# Side-chain swaps in a minibinder against the F420-reducing hydrogenase delta subunit

The site on the delta subunit of coenzyme F420-reducing hydrogenase from Archaeoglobaceae posed a mixed chemical problem. Its helices presented methionine, leucine and isoleucine alongside arginine, lysine and acidic residues, so a binder had to cover a greasy surface while accommodating the charges around it.

The target sequence was: MTRILGFACQWCAYKAIDLAGQLKLTYPDSIRIVRVPCSGRVDAELILSAFKEGFDGVFVAGCPENECHYRCGNVYAERRVKILKSMLHSMNIEPTRLEFVGISSSDAPGFVRFARMFHERIEKLGKRW

The starting design, a 94-residue minibinder, was: GLKELAKKTILYFLSVLREELKKFKDEKERNELLYEVFGGLIFFLRNFFGYDKNKIINKKDFYKTADKIIELLIKEDSEEAVKEGAEIFLKLLN

Modelled complex:
């Protein structure tokens, strides 16, 4: 079964996810959400550990670049994901299994659209090996 | 074998890193990210390539090695620097 882990910044993306619940917008149950203090706290080892533990896809949902009001480390979070994608590629692991997405706190529909798209992507990719 | 594949992985990673280093304006923030991704690479190699994941890597040796590789890639900016950086990184694992 497809297993997806999402790290969601408590200031932006996690609030959008909570709002989606209030609005009764649903997203695939393959996705487990972990609330983090900011996307900058989602370091390389944490992301790679998720793949080691058998997750087929991982995303980091942080503040959009021009909406980071809480001194989140999101300025470099997207660059971190880009570098890690290259590491996955070097090992013949599809880089799109890892994704960074900027989600503002009010954008519950945006999160749900991303979650459904990402689920479909990982379903089509199947096993990571 | 697996060690040859690990060396190829490190070479490719460092060649990508060589280009990404040029995009940073702040040296401190650049180095903090690079220390993190080097640690991630060690974790990855240990868990996916069969290196001993219980071997202790001294923090001082880690940062010294990371700083040397970062300086080498910035100063030399060449494929030879990437190859040398890979050898330095491999010594940390062994």
């Amino acid at each position: 079964m497809t297993r997806i882990l999402g790290f969601a910044c408590q200031w932006c993306a996690y609030k959008a996810i909570d709002l989606a619940g209030q609005l009764k917008l649903t997203y695939p149950d393959s996705i487990r959400i972990v609330r983090v203090p900011c996307s900058g706290r989602v370091d390389a080892e944490l992301i790679l550990s998720a793949f080691k533990e058998g997750f087929d896809g991982v995303f980091v949902a942080g503040c959009p670049e021009n909406e980071c009001h809480y001194r989140c480390g999101n300025v470099y979070a997207e660059r971190r994901v880009k570098i890690l994608k290259s590491m996955l590629h070097s090992m013949n692991i599809e880089p799109t299994r890892l994704e960074f997405v900027g989600i503002s706190s009010s954008d519950a529909p945006g999160f749900v659209r991303f979650a459904r798209m990402f689920h479909e992507r990982i379903e089509k990719l199947g096993k990571r090996w | 074998g697996l060690k040859e594949l690990a060396k190829k992985t490190i070479l490719y990673f460092l060649s990508v890193l060589r280009e990404e280093l040029k995009k940073f304006k702040d040296e401190k923030e650049r180095n903090e990210l690079l220390y993190e991704v080097f640690g991630g690479l060690i974790f990855f190699l240990r868990n996916f390539f069969g290196y001993d994941k219980n071997k202790i890597i001294n923090k001082k040796d880690f940062y010294k090695t990371a700083d040397k590789i970062i300086e080498l890639l910035i100063k030399e900016d060449s494929e030879e620097a990437v190859k040398e950086g890979a050898e330095i990184f491999l010594k940390l694992l062994n």

All structures and binding outcomes described here were predicted by a model, and none was measured. Each step made one swap in the running best, which was initially the starting design.

## F to A at position 24

Binder F24, in the loop between helices 1 and 2, lay against target R79 and was swapped for alanine. The variant came out behind in the prediction and was dropped. It had no reliable bound pose, but the lost ring had probably supplied a flat surface for the arginine that a methyl group could not replace.

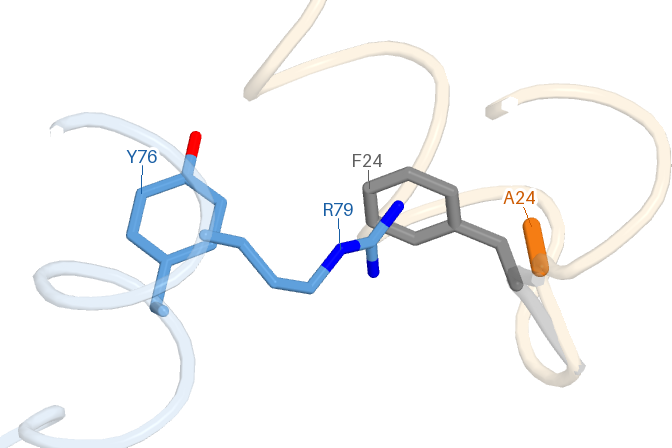
F to A at position 24, with the old side chain in gray, the new one in orange and target Y76 and R79 in blue. In every panel, a dashed line is a polar contact in that particular model; a bond that most other predictions lack is treated as absent in the text.

## G to S at position 1

Serine replaced binder G1, which made no steady contact with the target. The prediction put the two designs about level, and glycine stayed. S1 also found no lasting partner, as might be expected at a chain end, although binder L17 now rested on target I83.

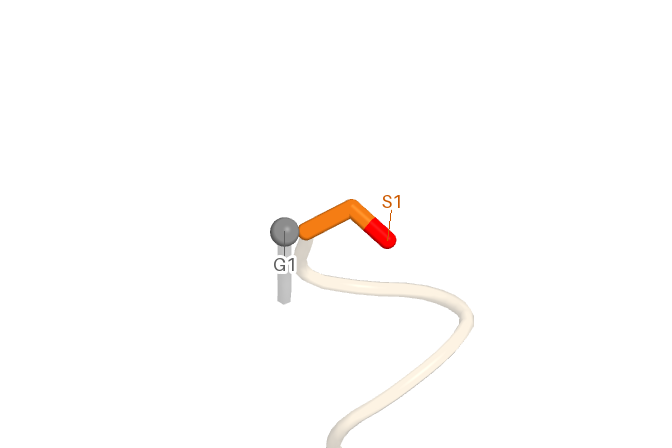
G to S at position 1, with no target residue near enough to be drawn.

## E to R at position 36

Binder E36, on helix 2, formed a salt bridge with target R80 and a hydrogen bond to the backbone of target A44, despite lying against the target's acidic D43. With arginine there, the design came out far behind in the prediction and was discarded. No dependable complex emerged. Reversing the charge probably turned attraction to R80 into repulsion, outweighing any benefit near D43.

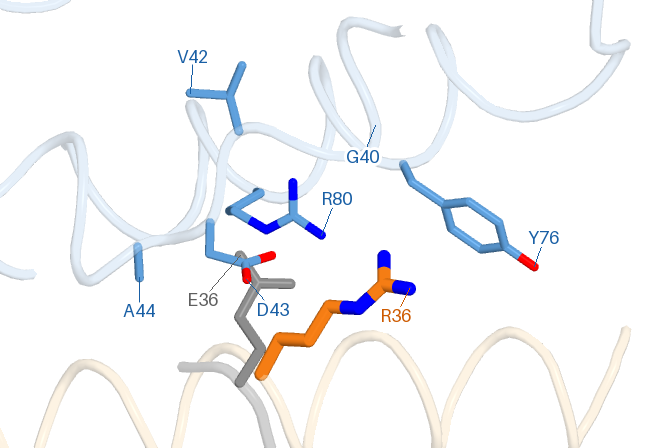
E to R at position 36, among target residues including D43, A44, Y76 and R80.

## L to N at position 41

This step put asparagine in place of binder L41, a helix 2 residue touching target M87. The prediction placed the variant behind, so leucine remained. Its position on the target was uncertain, but a polar amide would probably give up water beside methionine without gaining good hydrogen bonds in return.

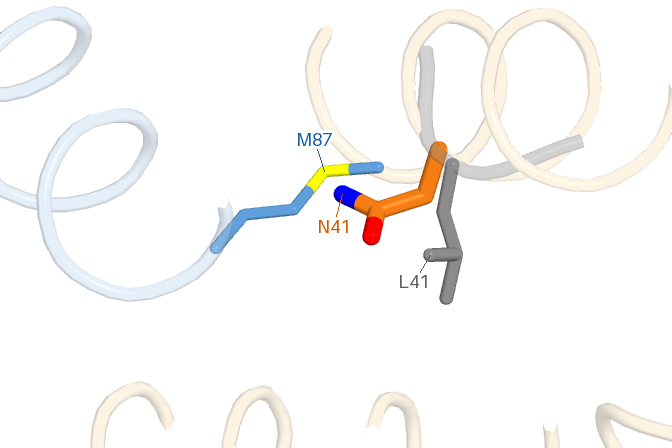
L to N at position 41, beside target M87.

## F to S at position 48

Binder F48, late in helix 2, contacted target K52, M91 and W129. A swap to serine fell behind in the prediction and was not kept. The new contacts could not be assigned with confidence, although a small hydroxyl side chain seemed unlikely to span the surface that the ring had covered.

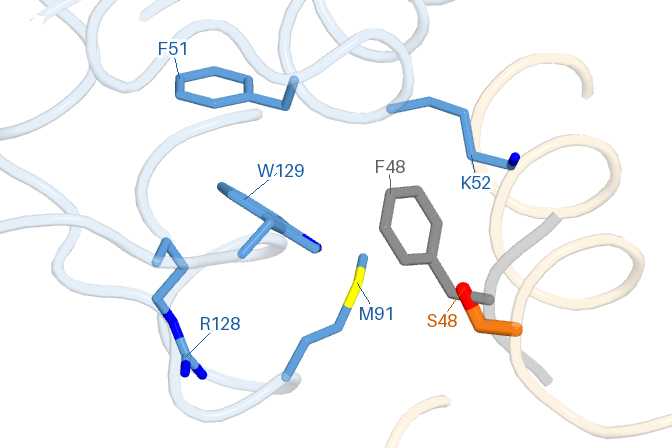
F to S at position 48, with target F51, K52, M91, R128 and W129.

## F to L at position 43

Leucine replaced binder F43, which lay across target E45, L48 and S49 from helix 2. The running best stayed ahead in the prediction, and the variant lacked a trustworthy pose. Since leucine is also nonpolar, the ring's reach or flat shape probably mattered.

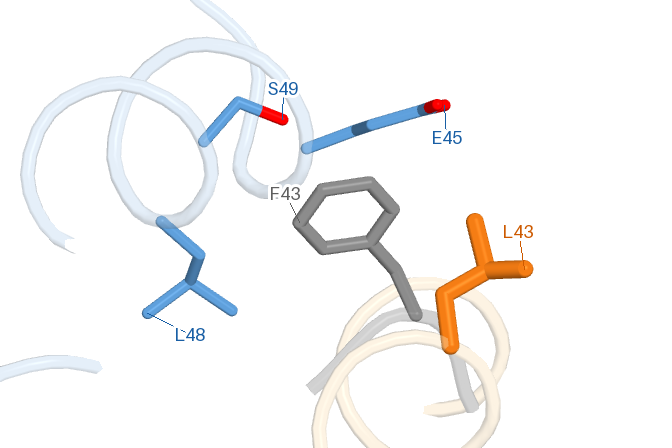
F to L at position 43, with target E45, L48 and S49.

## E to Q at position 36

Binder E36, the partner of target R80 and the A44 backbone, was swapped for glutamine. This variant came out behind in the prediction and was set aside, with no reliable placement on the target. Glutamine has nearly the same shape and can still form hydrogen bonds, which pointed to the negative charge as the useful feature.

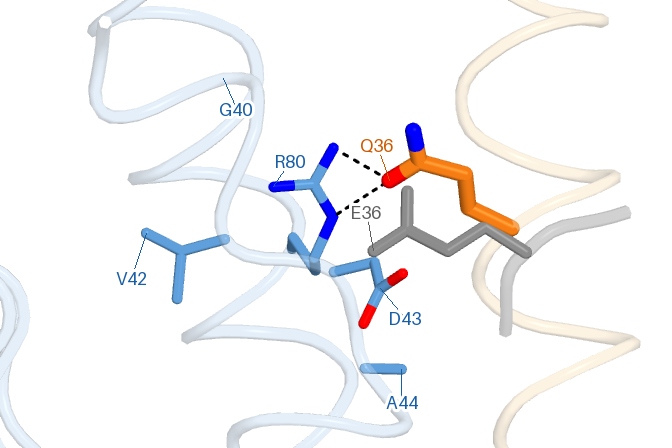
E to Q at position 36, with target residues including D43, A44 and R80.

## E to R at position 20

On helix 1, binder E20 formed a salt bridge with target R79 and touched target I83. Arginine at this position left the design behind in the prediction, and glutamate was retained. The pose was uncertain, but another positive charge was probably unwelcome near target R79 and K82.

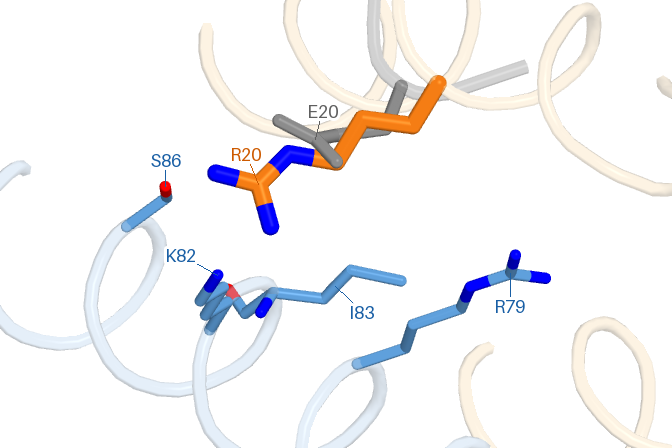
E to R at position 20, with target R79, K82, I83 and S86.

## E to H at position 36

Histidine took the place of binder E36 against target D43, A44 and R80. In the prediction it came out behind, and it was not carried forward. No convincing complex was available to inspect. A mostly neutral ring would be a poor salt-bridge partner for R80, in keeping with the glutamine and arginine results.

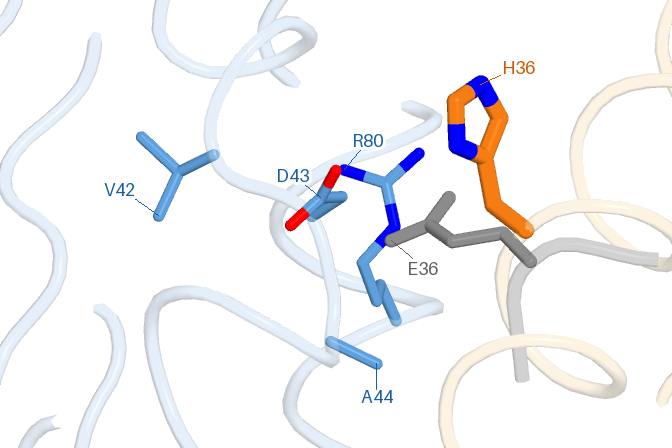
E to H at position 36, with target V42, D43, A44 and R80.

## F to Y at position 24

This swap added a hydroxyl to binder F24, the loop residue resting on target R79. Tyrosine finished behind in the prediction, so phenylalanine stayed. Without a dependable pose, contacts could not explain the result. Taken with alanine, it suggested a position that tolerated neither loss of the ring nor a polar extension.

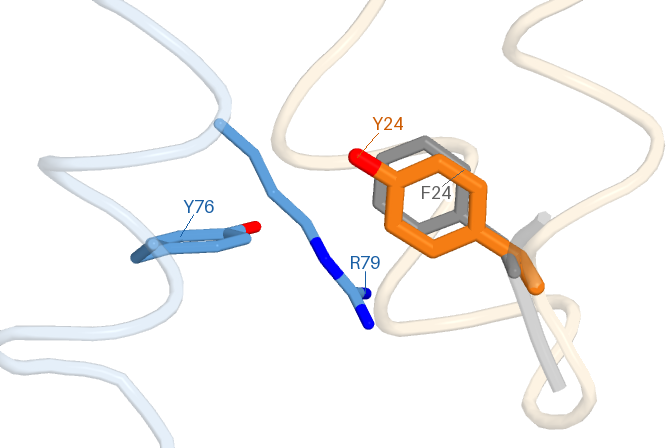
F to Y at position 24, with target Y76 and R79.

## L to V at position 17

Binder L17, on helix 1, only grazed target I83 and was swapped for valine. The variant came out far ahead in the prediction and became the running best. Binder V17 and V16 both settled against I83, binder T9 gained a hydrogen bond to target S90, and binder F48 reached target L48. Packing was lost between binder N47 and target K52, and between binder F48 and target W129. The shorter side chain may have let helix 1 seat more closely.

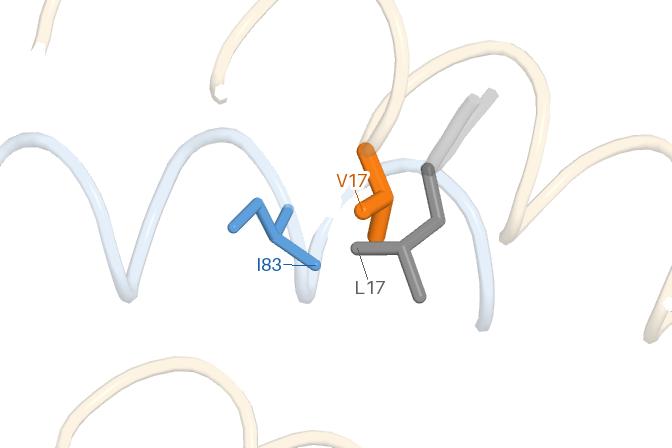
L to V at position 17, beside target I83.

## V to I at position 37

Isoleucine added one carbon to binder V37, which met target I83 from helix 2. The prediction put this design far behind, and valine was kept. I37 touched target R80 as well as I83, but binder F48 lost target L48 and F51. Binder N47 traded its backbone hydrogen bond to target K52 for packing, and binder K53 approached that same positive residue. The added bulk may have displaced the far end of helix 2.

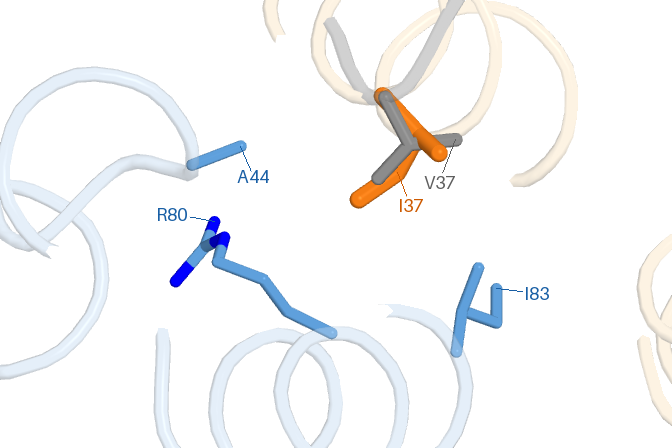
V to I at position 37, with target A44, R80 and I83.

## L to F at position 33

Binder L33, on helix 2, leaned on target R80. Swapping it for phenylalanine brought the design out ahead in the prediction, and F33 joined V17 in the running best. The ring contacted target Y76, R79, R80 and I83, probably filling space that leucine had left open among these long side chains. Elsewhere, binder K8 engaged target S90 and binder F48 regained target W129, while binder E36 lost its packing against target A44.

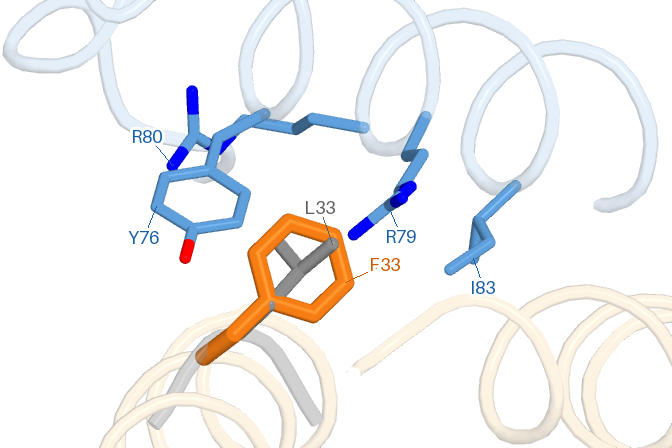
L to F at position 33, with target Y76, R79, R80 and I83.

## F to S at position 49

Serine replaced binder F49, which touched target M91 from late in helix 2. This variant came out ahead in the prediction and was carried forward. Binder S49 still met M91, now joined by binder L5, while binder F44 reached target L88 and binder E36 again lay against target A44. Binder T9 lost its packing on target S90, and binder N47 its backbone hydrogen bond to target K52. The ring may have crowded its neighbours, though the contacts did not establish this.

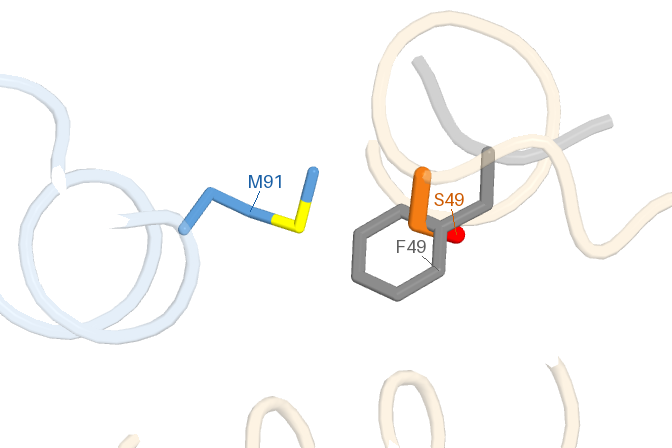
F to S at position 49, beside target M91.

## K to R at position 8

Binder K8, on helix 1, touched target S90 and donated a hydrogen bond to its backbone. Arginine came out roughly even in the prediction, leaving the running best unchanged. R8 kept both interactions, although binder E29 lost a salt bridge to target R71. Either long, basic side chain appeared able to reach the backbone.

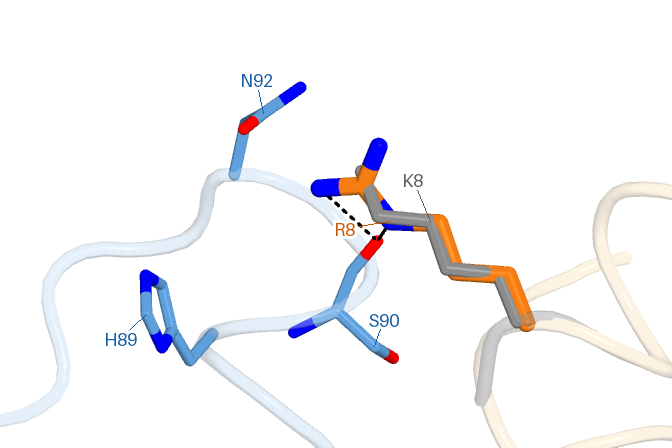
K to R at position 8, with target H89, S90 and N92.

## E to D at position 29

This step shortened binder E29, a helix 2 residue with a salt bridge to target R71 and a hydrogen bond to target Y76. Neither design pulled clearly ahead in the prediction, so glutamate stayed. D29 kept only the hydrogen bond, suggesting that the R71 salt bridge contributed little.

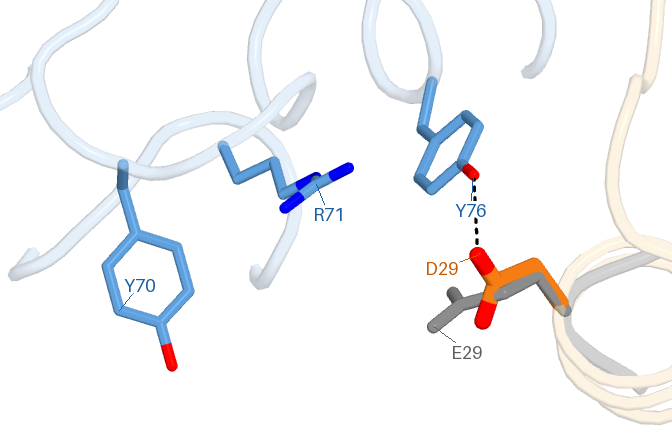
E to D at position 29, with target Y70, R71 and Y76.

## F to H at position 48

Binder F48, by now in contact with target L48, F51, K52 and W129, was swapped for histidine. The variant fell behind in the prediction and was dropped. H48 made a hydrogen bond to the backbone of target L48 and kept the other contacts except W129. As with serine, a more polar residue seemed a poorer match for this largely hydrophobic patch.

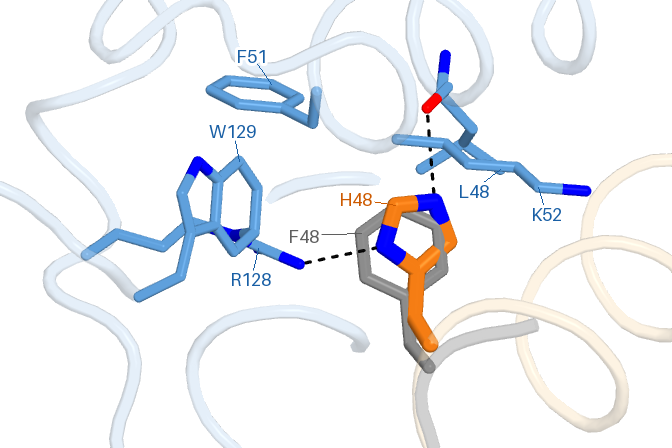
F to H at position 48, with target L48, F51, K52, R128 and W129.

## L to M at position 41

Methionine replaced binder L41 opposite target M87. It came out behind in the prediction, and leucine was retained. M41 still touched M87, but binder T9 shifted its packing from M87 to target S90, and binder K8 lost its hold on S90. Together with asparagine, this suggested that the position needed leucine's branched shape as well as its nonpolar character.

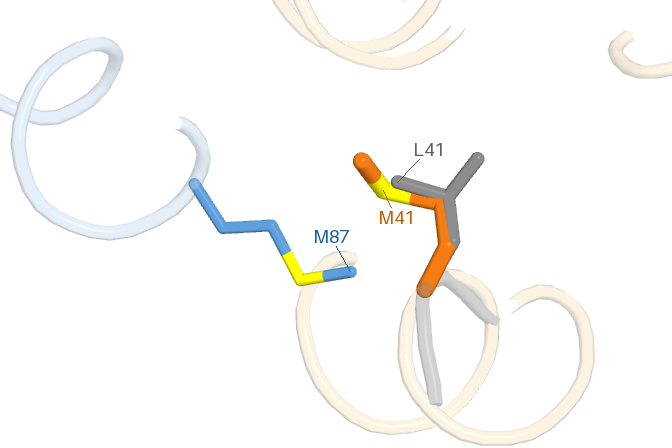
L to M at position 41, beside target M87.

## The overall best: L to V at position 17, L to F at position 33 and F to S at position 49

The design carrying these three swaps came out far ahead of the start in the prediction, with a confidently modelled interface.

Its sequence was: GLKELAKKTILYFLSVVREELKKFKDEKERNEFLYEVFGGLIFFLRNFSGYDKNKIINKKDFYKTADKIIELLIKEDSEEAVKEGAEIFLKLLN

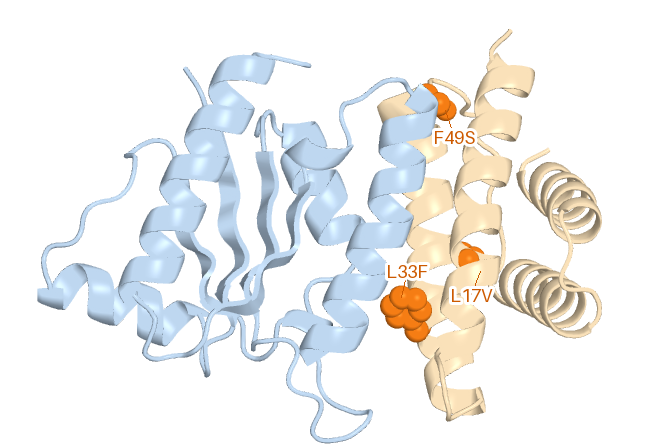
The whole final complex, with the target in pale blue, the binder in pale orange and the side chains that differ from the start as orange spheres.

## What the target wanted from a binder

The predictions favored a closely fitted nonpolar core, with binder valines at positions 17 and 37 against target I83 and leucine at 41 against target M87. Around it they favored phenylalanine at binder positions 24 and 33, by target Y76 and R79, and at 43 and 48, by target L48. Binder Y12, F13, V16 and F44 also lined the modelled interface but were never varied.

Among charged residues, the predictions favored binder E36 opposite target R80 and binder E20 near target R79 and K82, the latter being its salt-bridge partner in the final model. Binder positions 8 and 29 tolerated swaps that preserved charge, and position 49 fared better with serine than with phenylalanine.

The predictions argued against positive charge at binder position 20, loss of the acid at 36, polar groups at 24, 41 or 48, and smaller replacements for the rings at 24 and 43. They also disfavored extra bulk at 17 or 37 and a longer chain at 41, where fit appeared to matter as much as hydrophobicity.